Biochemist: The target is a MaoC-like domain-containing protein from Bacillaceae: METKYVSEVYNIPQDKLNQFAEASGGTGKIHIDPEYASQTSFGGTLVHGVLLFALIEKELEFRFPDWHQKGTLKATFVKPVRAGADFVICLEQNQNIEMDVTVICEEKTVVSGKAFIAK

The starting minibinder is: VWTLELNKEALKKKDGKKAKETVTEYLKAAVALFLDDDSTETLKKISKIIKKVSKPVYKLLNEDPIKSIQ

Backbone model:
């Protein structure tokens, strides 16, 4: 397993946010109402944090067979991801059982996290 | 700025194997919703899974779905 990995480019369009919001109950206006969101300092609608978390989990599970049973992900959402913005997930093993997780959007870290596999 | 943590062994130990599987099912369905899908029926199935499990999952993650998800 390589010590550093960068995912494919992800892009979450507004229609996918609307579908997830309806299904999950995460219907805050910042996610589903472009007119409302455009008036905020963010300038547009935002991707749900739990959705970014799910994508990170997918990348970890694909790369670590024991992830499903023994994985721990702790993620801090430091900047928003706009609907329609490109982002990538970066995994870097910094210790034998610990990985650094970052999500990069527009050349900035938007999520910073740690991933561990139980001993 | 906010933090979310999922420890699968701790969740299984505290709330059982089914609780871990429910959270896993939710996360996989959320990912599947983003994939290009040629079928309206597949999107309906995925949405039904998410709707069924979303409230229990937020409770298991100790998160308020309205306040904690942005």
């Amino acid at each position: 397993m390589e010590t550093k990995y960068v995912s494919e480019v992800y892009n979450i369009p507004q229609d996918k946010l609307n579908q997830f919001a309806e299904a999950s109950g995460g219907t805050g206006k910042i996610h589903i109402d472009p007119e409302y969101a455009s008036q905020t300092s963010f300038g547009g609608t935002l991707v749900h944090g739990v959705l970014l978390f799910a994508l990170i989990e997918k990348e970890l599970e694909f790369r670590f067979p024991d992830w499903h049973q023994k994985g721990t992900l702790k993620a801090t959402f430091v900047k928003p991801v706009r609907a329609g913005a490109d982002f990538v997930i970066c995994l870097e093993q910094n210790q034998n059982i610990e990985m650094d997780v970052t999500v990069i959007c527009e050349e900035k870290t938007v999520v910073s996290g740690k991933a561990f596999i139980a001993k | 700025v906010w933090t979310l943590e999922l420890n699968k062994e701790a969740l299984k130990k505290k709330d059982g194997k089914k609780a871990k599987e429910t959270v896993t099912e939710y996360l996989k369905a959320a990912v599947a919703l983003f994939l290009d899908d040629d079928s309206t029926e597949t999107l309906k199935k995925i949405s039904k899974i998410i709707k069924k499990v979303s409230k229990p999952v937020y409770k298991l993650l100790n998160e308020d779905p309205i306040k904690s998800i942005q």

Structural biologist: Every structure and outcome here reflects a computed view of the interface, not a laboratory measurement.

Biochemist: Tell me if swapping the binder's leucine 6 to isoleucine and phenylalanine 34 to tyrosine compromises binding.

Structural biologist: Leu6 touches target Phe53, and Phe34 meets target Ile12, Lys16, Leu51 and Leu55. Predicted binding strengthens greatly, so both swaps stay. Ile6 keeps the same contacts, while Tyr34 lies against target Tyr10, Ile12 and Leu55 and hydrogen-bonds to Asn11's backbone. Its hydroxyl probably suits this greasy patch's polar rim, though neither swap is isolated.

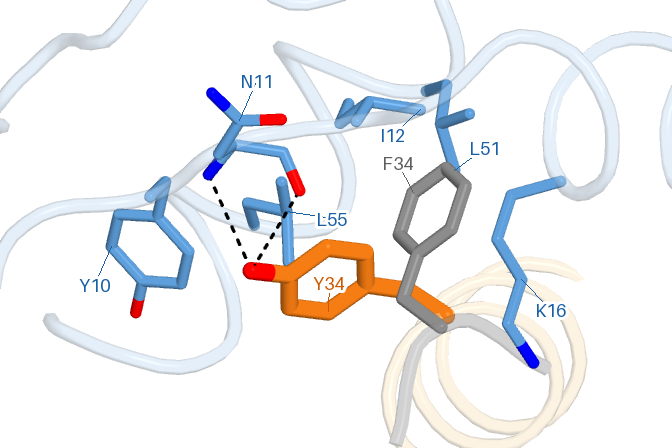
Phenylalanine 34 to tyrosine, old side chain gray and new orange, with target Tyr10, Asn11, Ile12 and Leu55 in blue. These views use one predicted model apiece and draw its polar contacts as dashes; the text counts only contacts that most of the models share.

Biochemist: What's the effect of leucine 4 to methionine, glutamate 5 to alanine, glutamate 9 to arginine and lysine 51 to glutamate?

Structural biologist: Their target contacts include Phe53, Thr72, Lys70 and, faintly, Ala23, respectively. The predicted effect is strongly negative. Met4 adds target Val50, but the last three contacts vanish and the binder's third helix loses some packing, which may outweigh that gain.

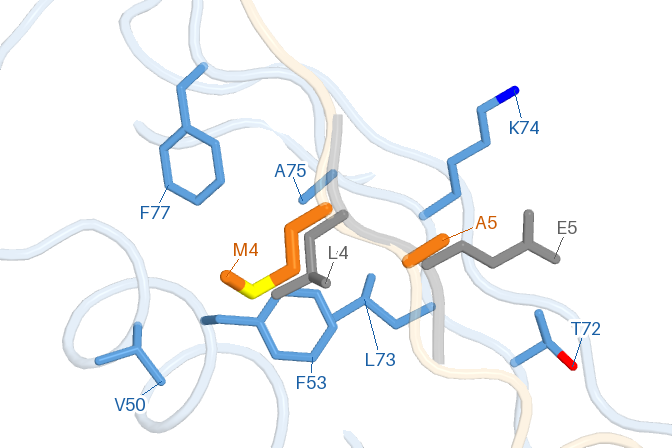
Leucine 4 to methionine and glutamate 5 to alanine, near target Val50, Phe53 and Lys74.

Biochemist: Explain what glutamate 5 to aspartate, lysine 20 to arginine, leucine 27 to valine and lysine 67 to valine do.

Structural biologist: Glu5 touches target Thr72 and Lys74, Lys20 bonds to target Gln69, Leu27 meets target Ala54 and Glu57, and Lys67 has no stable partner. The swaps severely impair modelled binding, leaving no reliable placement. Valine may be too short to replace Leu27.

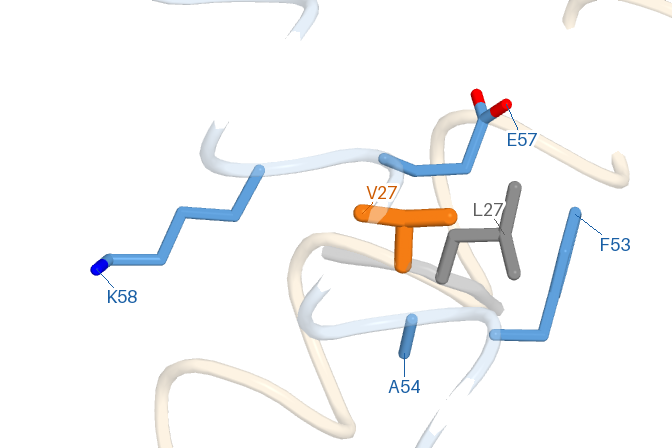
Leucine 27 to valine, near target Ala54 and Glu57.

Biochemist: What would you expect from tryptophan 2 to leucine and serine 54 to tryptophan?

Structural biologist: Trp2 rests on target Gly49 and Phe77, and Ser54 on target Ser24. Expect much weaker binding. No convincing complex emerges, perhaps because one swap removes a broad ring and the other crowds a close contact.

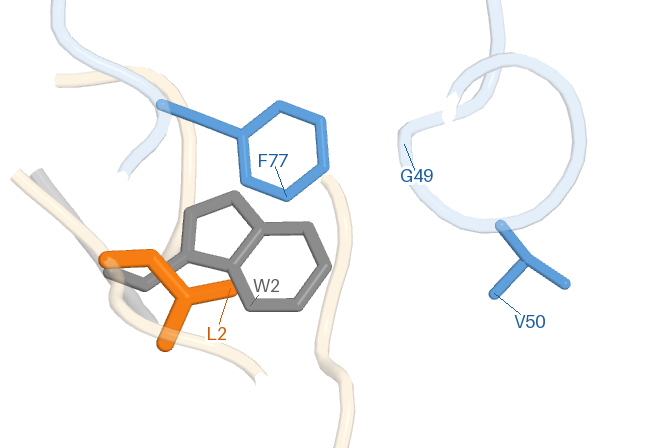
Tryptophan 2 to leucine, near target Gly49 and Phe77.

Biochemist: Evaluate leucine 4 to valine with lysine 20 to arginine: better, worse or equivalent?

Structural biologist: Leu4 touches target Phe53, and Lys20 hydrogen-bonds to target Gln69. The mutant is predicted to be far worse. Val4 keeps Phe53 and adds target Phe77, while Arg20 touches Gln69 without the bond. These modest changes hardly explain the drop.

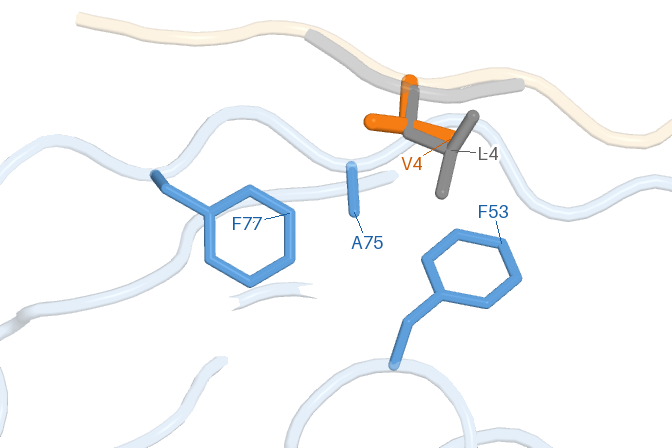
Leucine 4 to valine, near target Phe53, Ala75 and Phe77.

Biochemist: Tell me if tyrosine 26 to lysine, leucine 33 to glutamine, tyrosine 34 to asparagine and serine 47 to leucine compromise binding.

Structural biologist: Tyr26 meets target Val50, Leu33 target Gln19 and Phe20, and Tyr34 the patch around target Ile12; Ser47 grazes target Ala23. Yes, predicted binding suffers badly, with no dependable docking. Replacing three large, mostly nonpolar side chains with polar ones probably sacrifices hydrophobic burial.

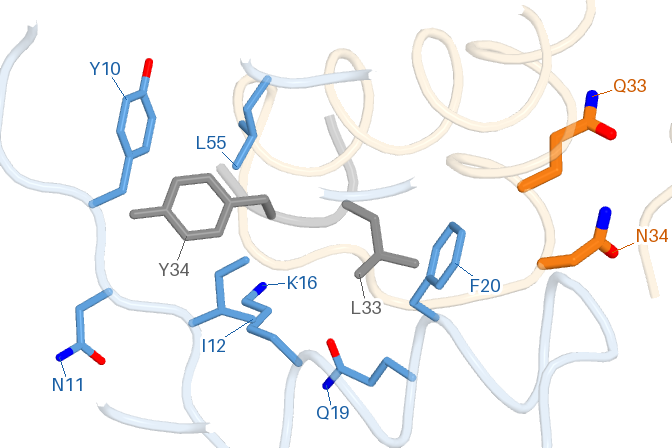
Tyrosine 34 to asparagine and leucine 33 to glutamine, overlaid on the earlier pose near target Ile12 and Phe20.

Biochemist: What's the effect of tryptophan 2 to glutamine, leucine 4 to arginine, glutamate 9 to serine and tyrosine 26 to phenylalanine?

Structural biologist: Their target partners include Phe77, Phe53, Lys70 and Val50, respectively. The computed effect is very negative. The binder shifts: Gln2 disengages, and Arg4's backbone pairs with target Phe77 instead of Ala75. Hydrophobic side chains probably help hold this strand in register.

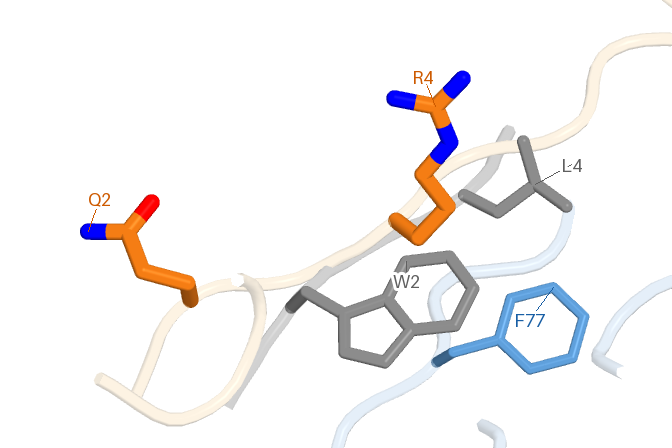
Leucine 4 to arginine and tryptophan 2 to glutamine near target Phe77, with the old binder overlaid on the new pose.

Biochemist: Explain what lysine 8 to tyrosine, tyrosine 26 to phenylalanine and lysine 28 to arginine do.

Structural biologist: Lys8 and Lys28 form salt bridges with target Glu57 and Glu61, respectively, and Tyr26 touches target Val50. The swaps enhance predicted binding and are carried forward. Tyr8 hydrogen-bonds to target Glu57 and His68 and spreads against Trp67, Gln69 and Gly71. Phe26 adds target Phe20, and Arg28 keeps its bridge. Broader packing plausibly repays the lost charge pair, though credit may be shared.

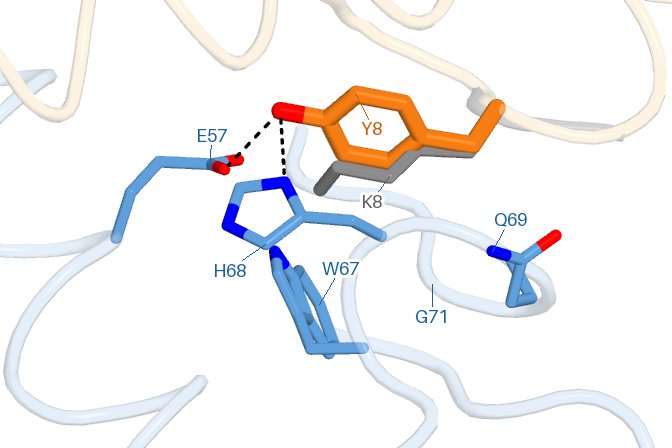
Lysine 8 to tyrosine, near target Glu57, Trp67 and His68.

Biochemist: What would you expect from valine 1 to glycine, glutamate 21 to aspartate, alanine 30 to glycine and isoleucine 69 to phenylalanine?

Structural biologist: Ala30 sits against target Phe20; the others make glancing contact at most. Expect stronger binding, making this the best design so far. Phe69 meets target His48, and binder Leu27 gains target Phe53. The ring may offer a useful extra foothold, but its contribution isn't separable.

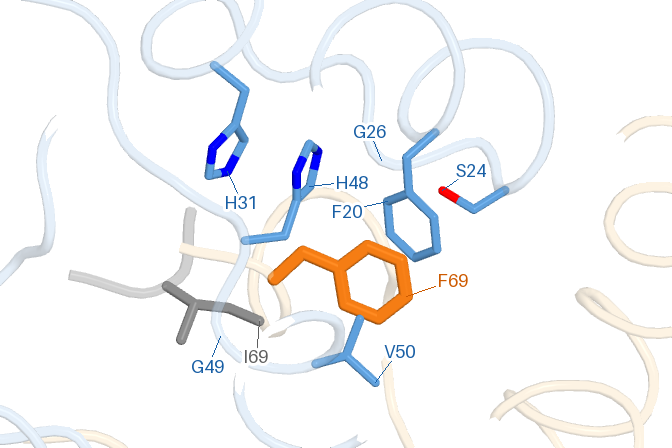
Isoleucine 69 to phenylalanine near target His31 and His48, with the old binder overlaid on the new pose.

Biochemist: Evaluate glutamate 5 to aspartate, asparagine 7 to glutamine, leucine 33 to valine and phenylalanine 69 to tyrosine.

Structural biologist: Their target partners include Lys74, Thr72, Phe20 and His48, respectively. This is a far worse binder in the prediction. Gln7 loses the Thr72 hydrogen bond, Val33 loses its packing, and Tyr69 moves toward target Phe42 and Pro80. Binder Ile6 also loses its backbone bond to target Leu73, suggesting a loosened strand.

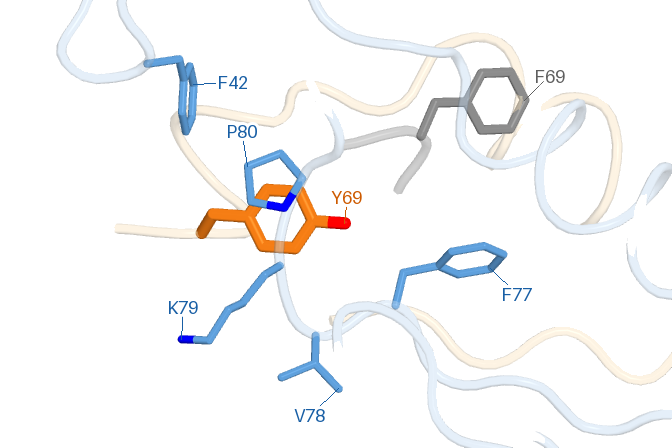
Phenylalanine 69 to tyrosine near target Phe42 and Pro80, with the old binder overlaid on the new pose.

Biochemist: Tell me if tryptophan 2 to leucine, asparagine 7 to aspartate and serine 54 to tryptophan compromise binding.

Structural biologist: Trp2 covers target Gly49 and Phe77, Asn7 hydrogen-bonds to target Thr72, and Ser54 touches target Ser24. Yes, modelled binding falls sharply. Leu2 retains only its backbone bond, Asp7 loses its hydrogen bond, and Trp54 finds no lasting partner. The losses probably add up.

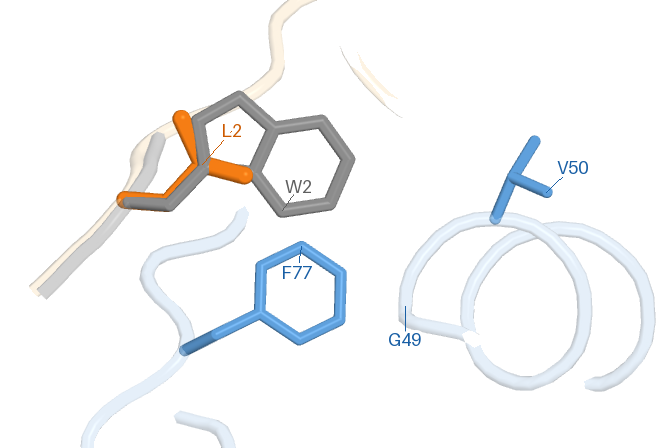
Tryptophan 2 to leucine, beside target Gly49, Val50 and Phe77.

Biochemist: What's the effect of glutamate 9 to methionine, tyrosine 34 to histidine, tyrosine 58 to histidine and phenylalanine 69 to tryptophan?

Structural biologist: Glu9 and Tyr58 only brush the target, Tyr34 bonds to target Asn11, and Phe69 touches target His48. The prediction is strongly negative. His34 loses that bond and target Leu55, perhaps because its smaller ring cannot span the patch. Trp69 relocates toward target Phe42.

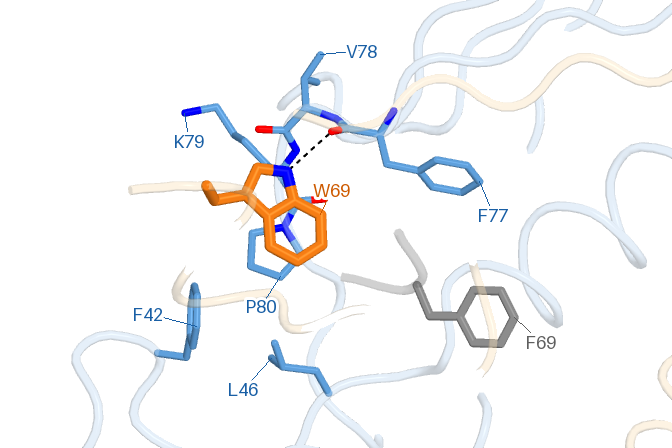
Phenylalanine 69 to tryptophan near target Phe42 and Val78, with the old binder overlaid on the new pose.

Biochemist: Explain what threonine 24 to lysine, valine 53 to phenylalanine and serine 54 to tryptophan do.

Structural biologist: Thr24 touches target His68, Ser54 target Ser24, and Val53 nothing steadily on the target. They greatly impair predicted binding. Trp54 adds target Gly25, but binder Tyr8 and Leu27 lose some packing, so the extra bulk may disturb the fit.

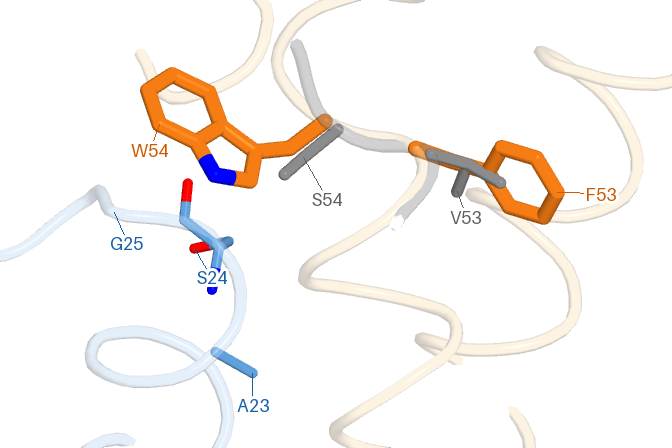
Serine 54 to tryptophan and valine 53 to phenylalanine, near target Ala23, Ser24 and Gly25.

Biochemist: What would you expect from tryptophan 2 to leucine, glutamate 9 to lysine and threonine 24 to lysine?

Structural biologist: Trp2 lies on target Gly49 and Phe77, Glu9 skims target Lys70, and Thr24 meets target His68. Expect weaker binding. Lys24 keeps His68, but Leu2 loses the ring's packing and binder Tyr8 loosens, both plausible costs.

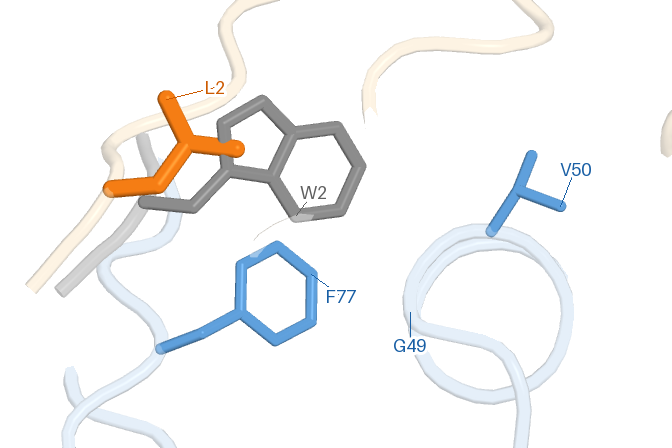
Tryptophan 2 to leucine, facing target Gly49 and Phe77.

Biochemist: Evaluate leucine 33 to asparagine, leucine 43 to lysine and serine 47 to threonine.

Structural biologist: Leu33 nestles against target Lys16, Gln19 and Phe20, Leu43 also meets Gln19, and Ser47 grazes target Ala23. The mutant is predicted to be much worse. Asn33 scarcely makes contact and Lys43 lets go, suggesting the leucines' nonpolar surfaces matter.

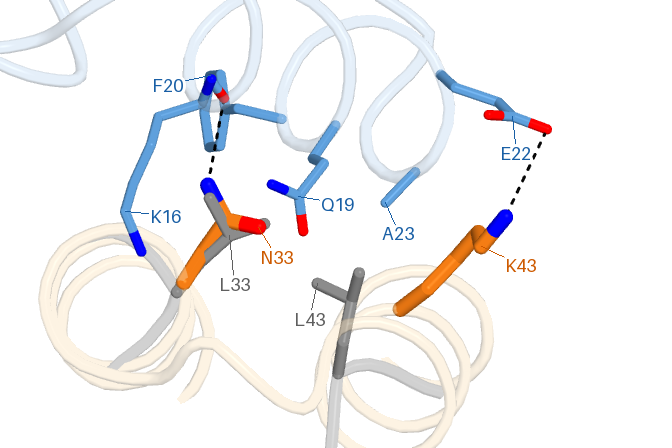
Leucine 33 to asparagine and leucine 43 to lysine, near target Lys16, Gln19 and Phe20.

Biochemist: Tell me if tryptophan 2 to leucine, tyrosine 8 to methionine, arginine 28 to tyrosine and isoleucine 66 to leucine compromise binding.

Structural biologist: Their target partners include Phe77, Glu57, Glu61 and, faintly, Thr27, respectively. Yes, computed binding is severely compromised, with no trustworthy arrangement. Removing the rings at 2 and 8 along with a salt bridge probably costs too much.

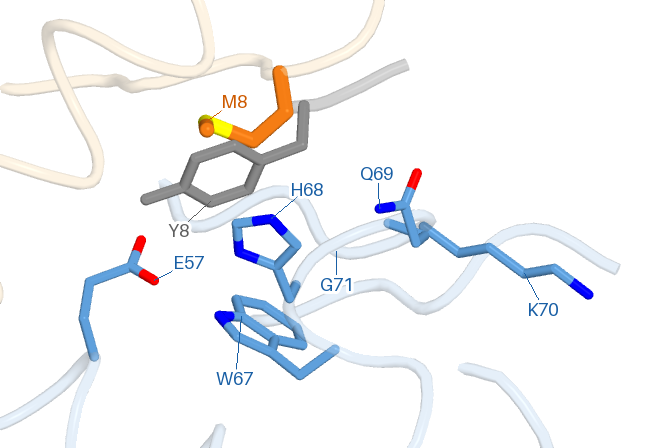
Tyrosine 8 to methionine, near target Glu57, Trp67 and His68.

Biochemist: Which design is best overall?

Structural biologist: The one carrying Gly1, Ile6, Tyr8, Asp21, Phe26, Arg28, Gly30, Tyr34 and Phe69, predicted to bind far better than the start: GWTLEINYEALKKKDGKKAKDTVTEFLRAGVALYLDDDSTETLKKISKIIKKVSKPVYKLLNEDPIKSFQ

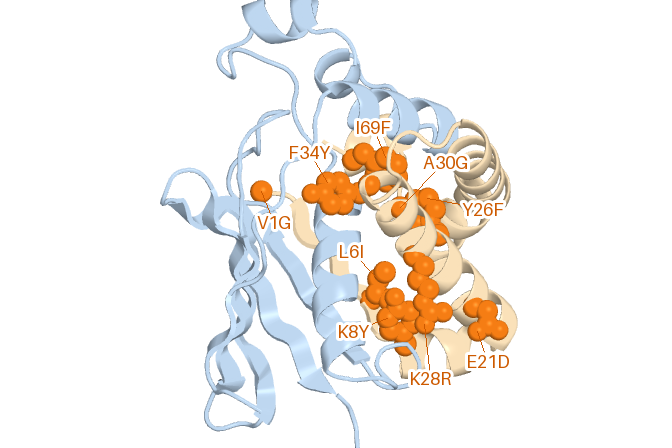
The final complex, target pale blue and binder pale orange, with side chains that differ from the start as orange spheres.

Biochemist: What does this target want from a binder?

Structural biologist: The predictions favor a strand paired with the target's backbone at Leu73, Ala75 and Phe77, carrying tryptophan at 2, leucine at 4, a branched hydrophobe at 6 and asparagine at 7. On the binder's helices, they favor tyrosines that both pack and hydrogen-bond at 8 and 34, leucines at 27, 33 and 43, a positive charge at 28 facing target Glu61, and phenylalanine at 69.

Because the swaps come in groups, each preference is an inference. Still, the predictions argue against shrinking Trp2 or Tyr34, making the contacting leucines polar, putting tryptophan at 54, or enlarging Phe69.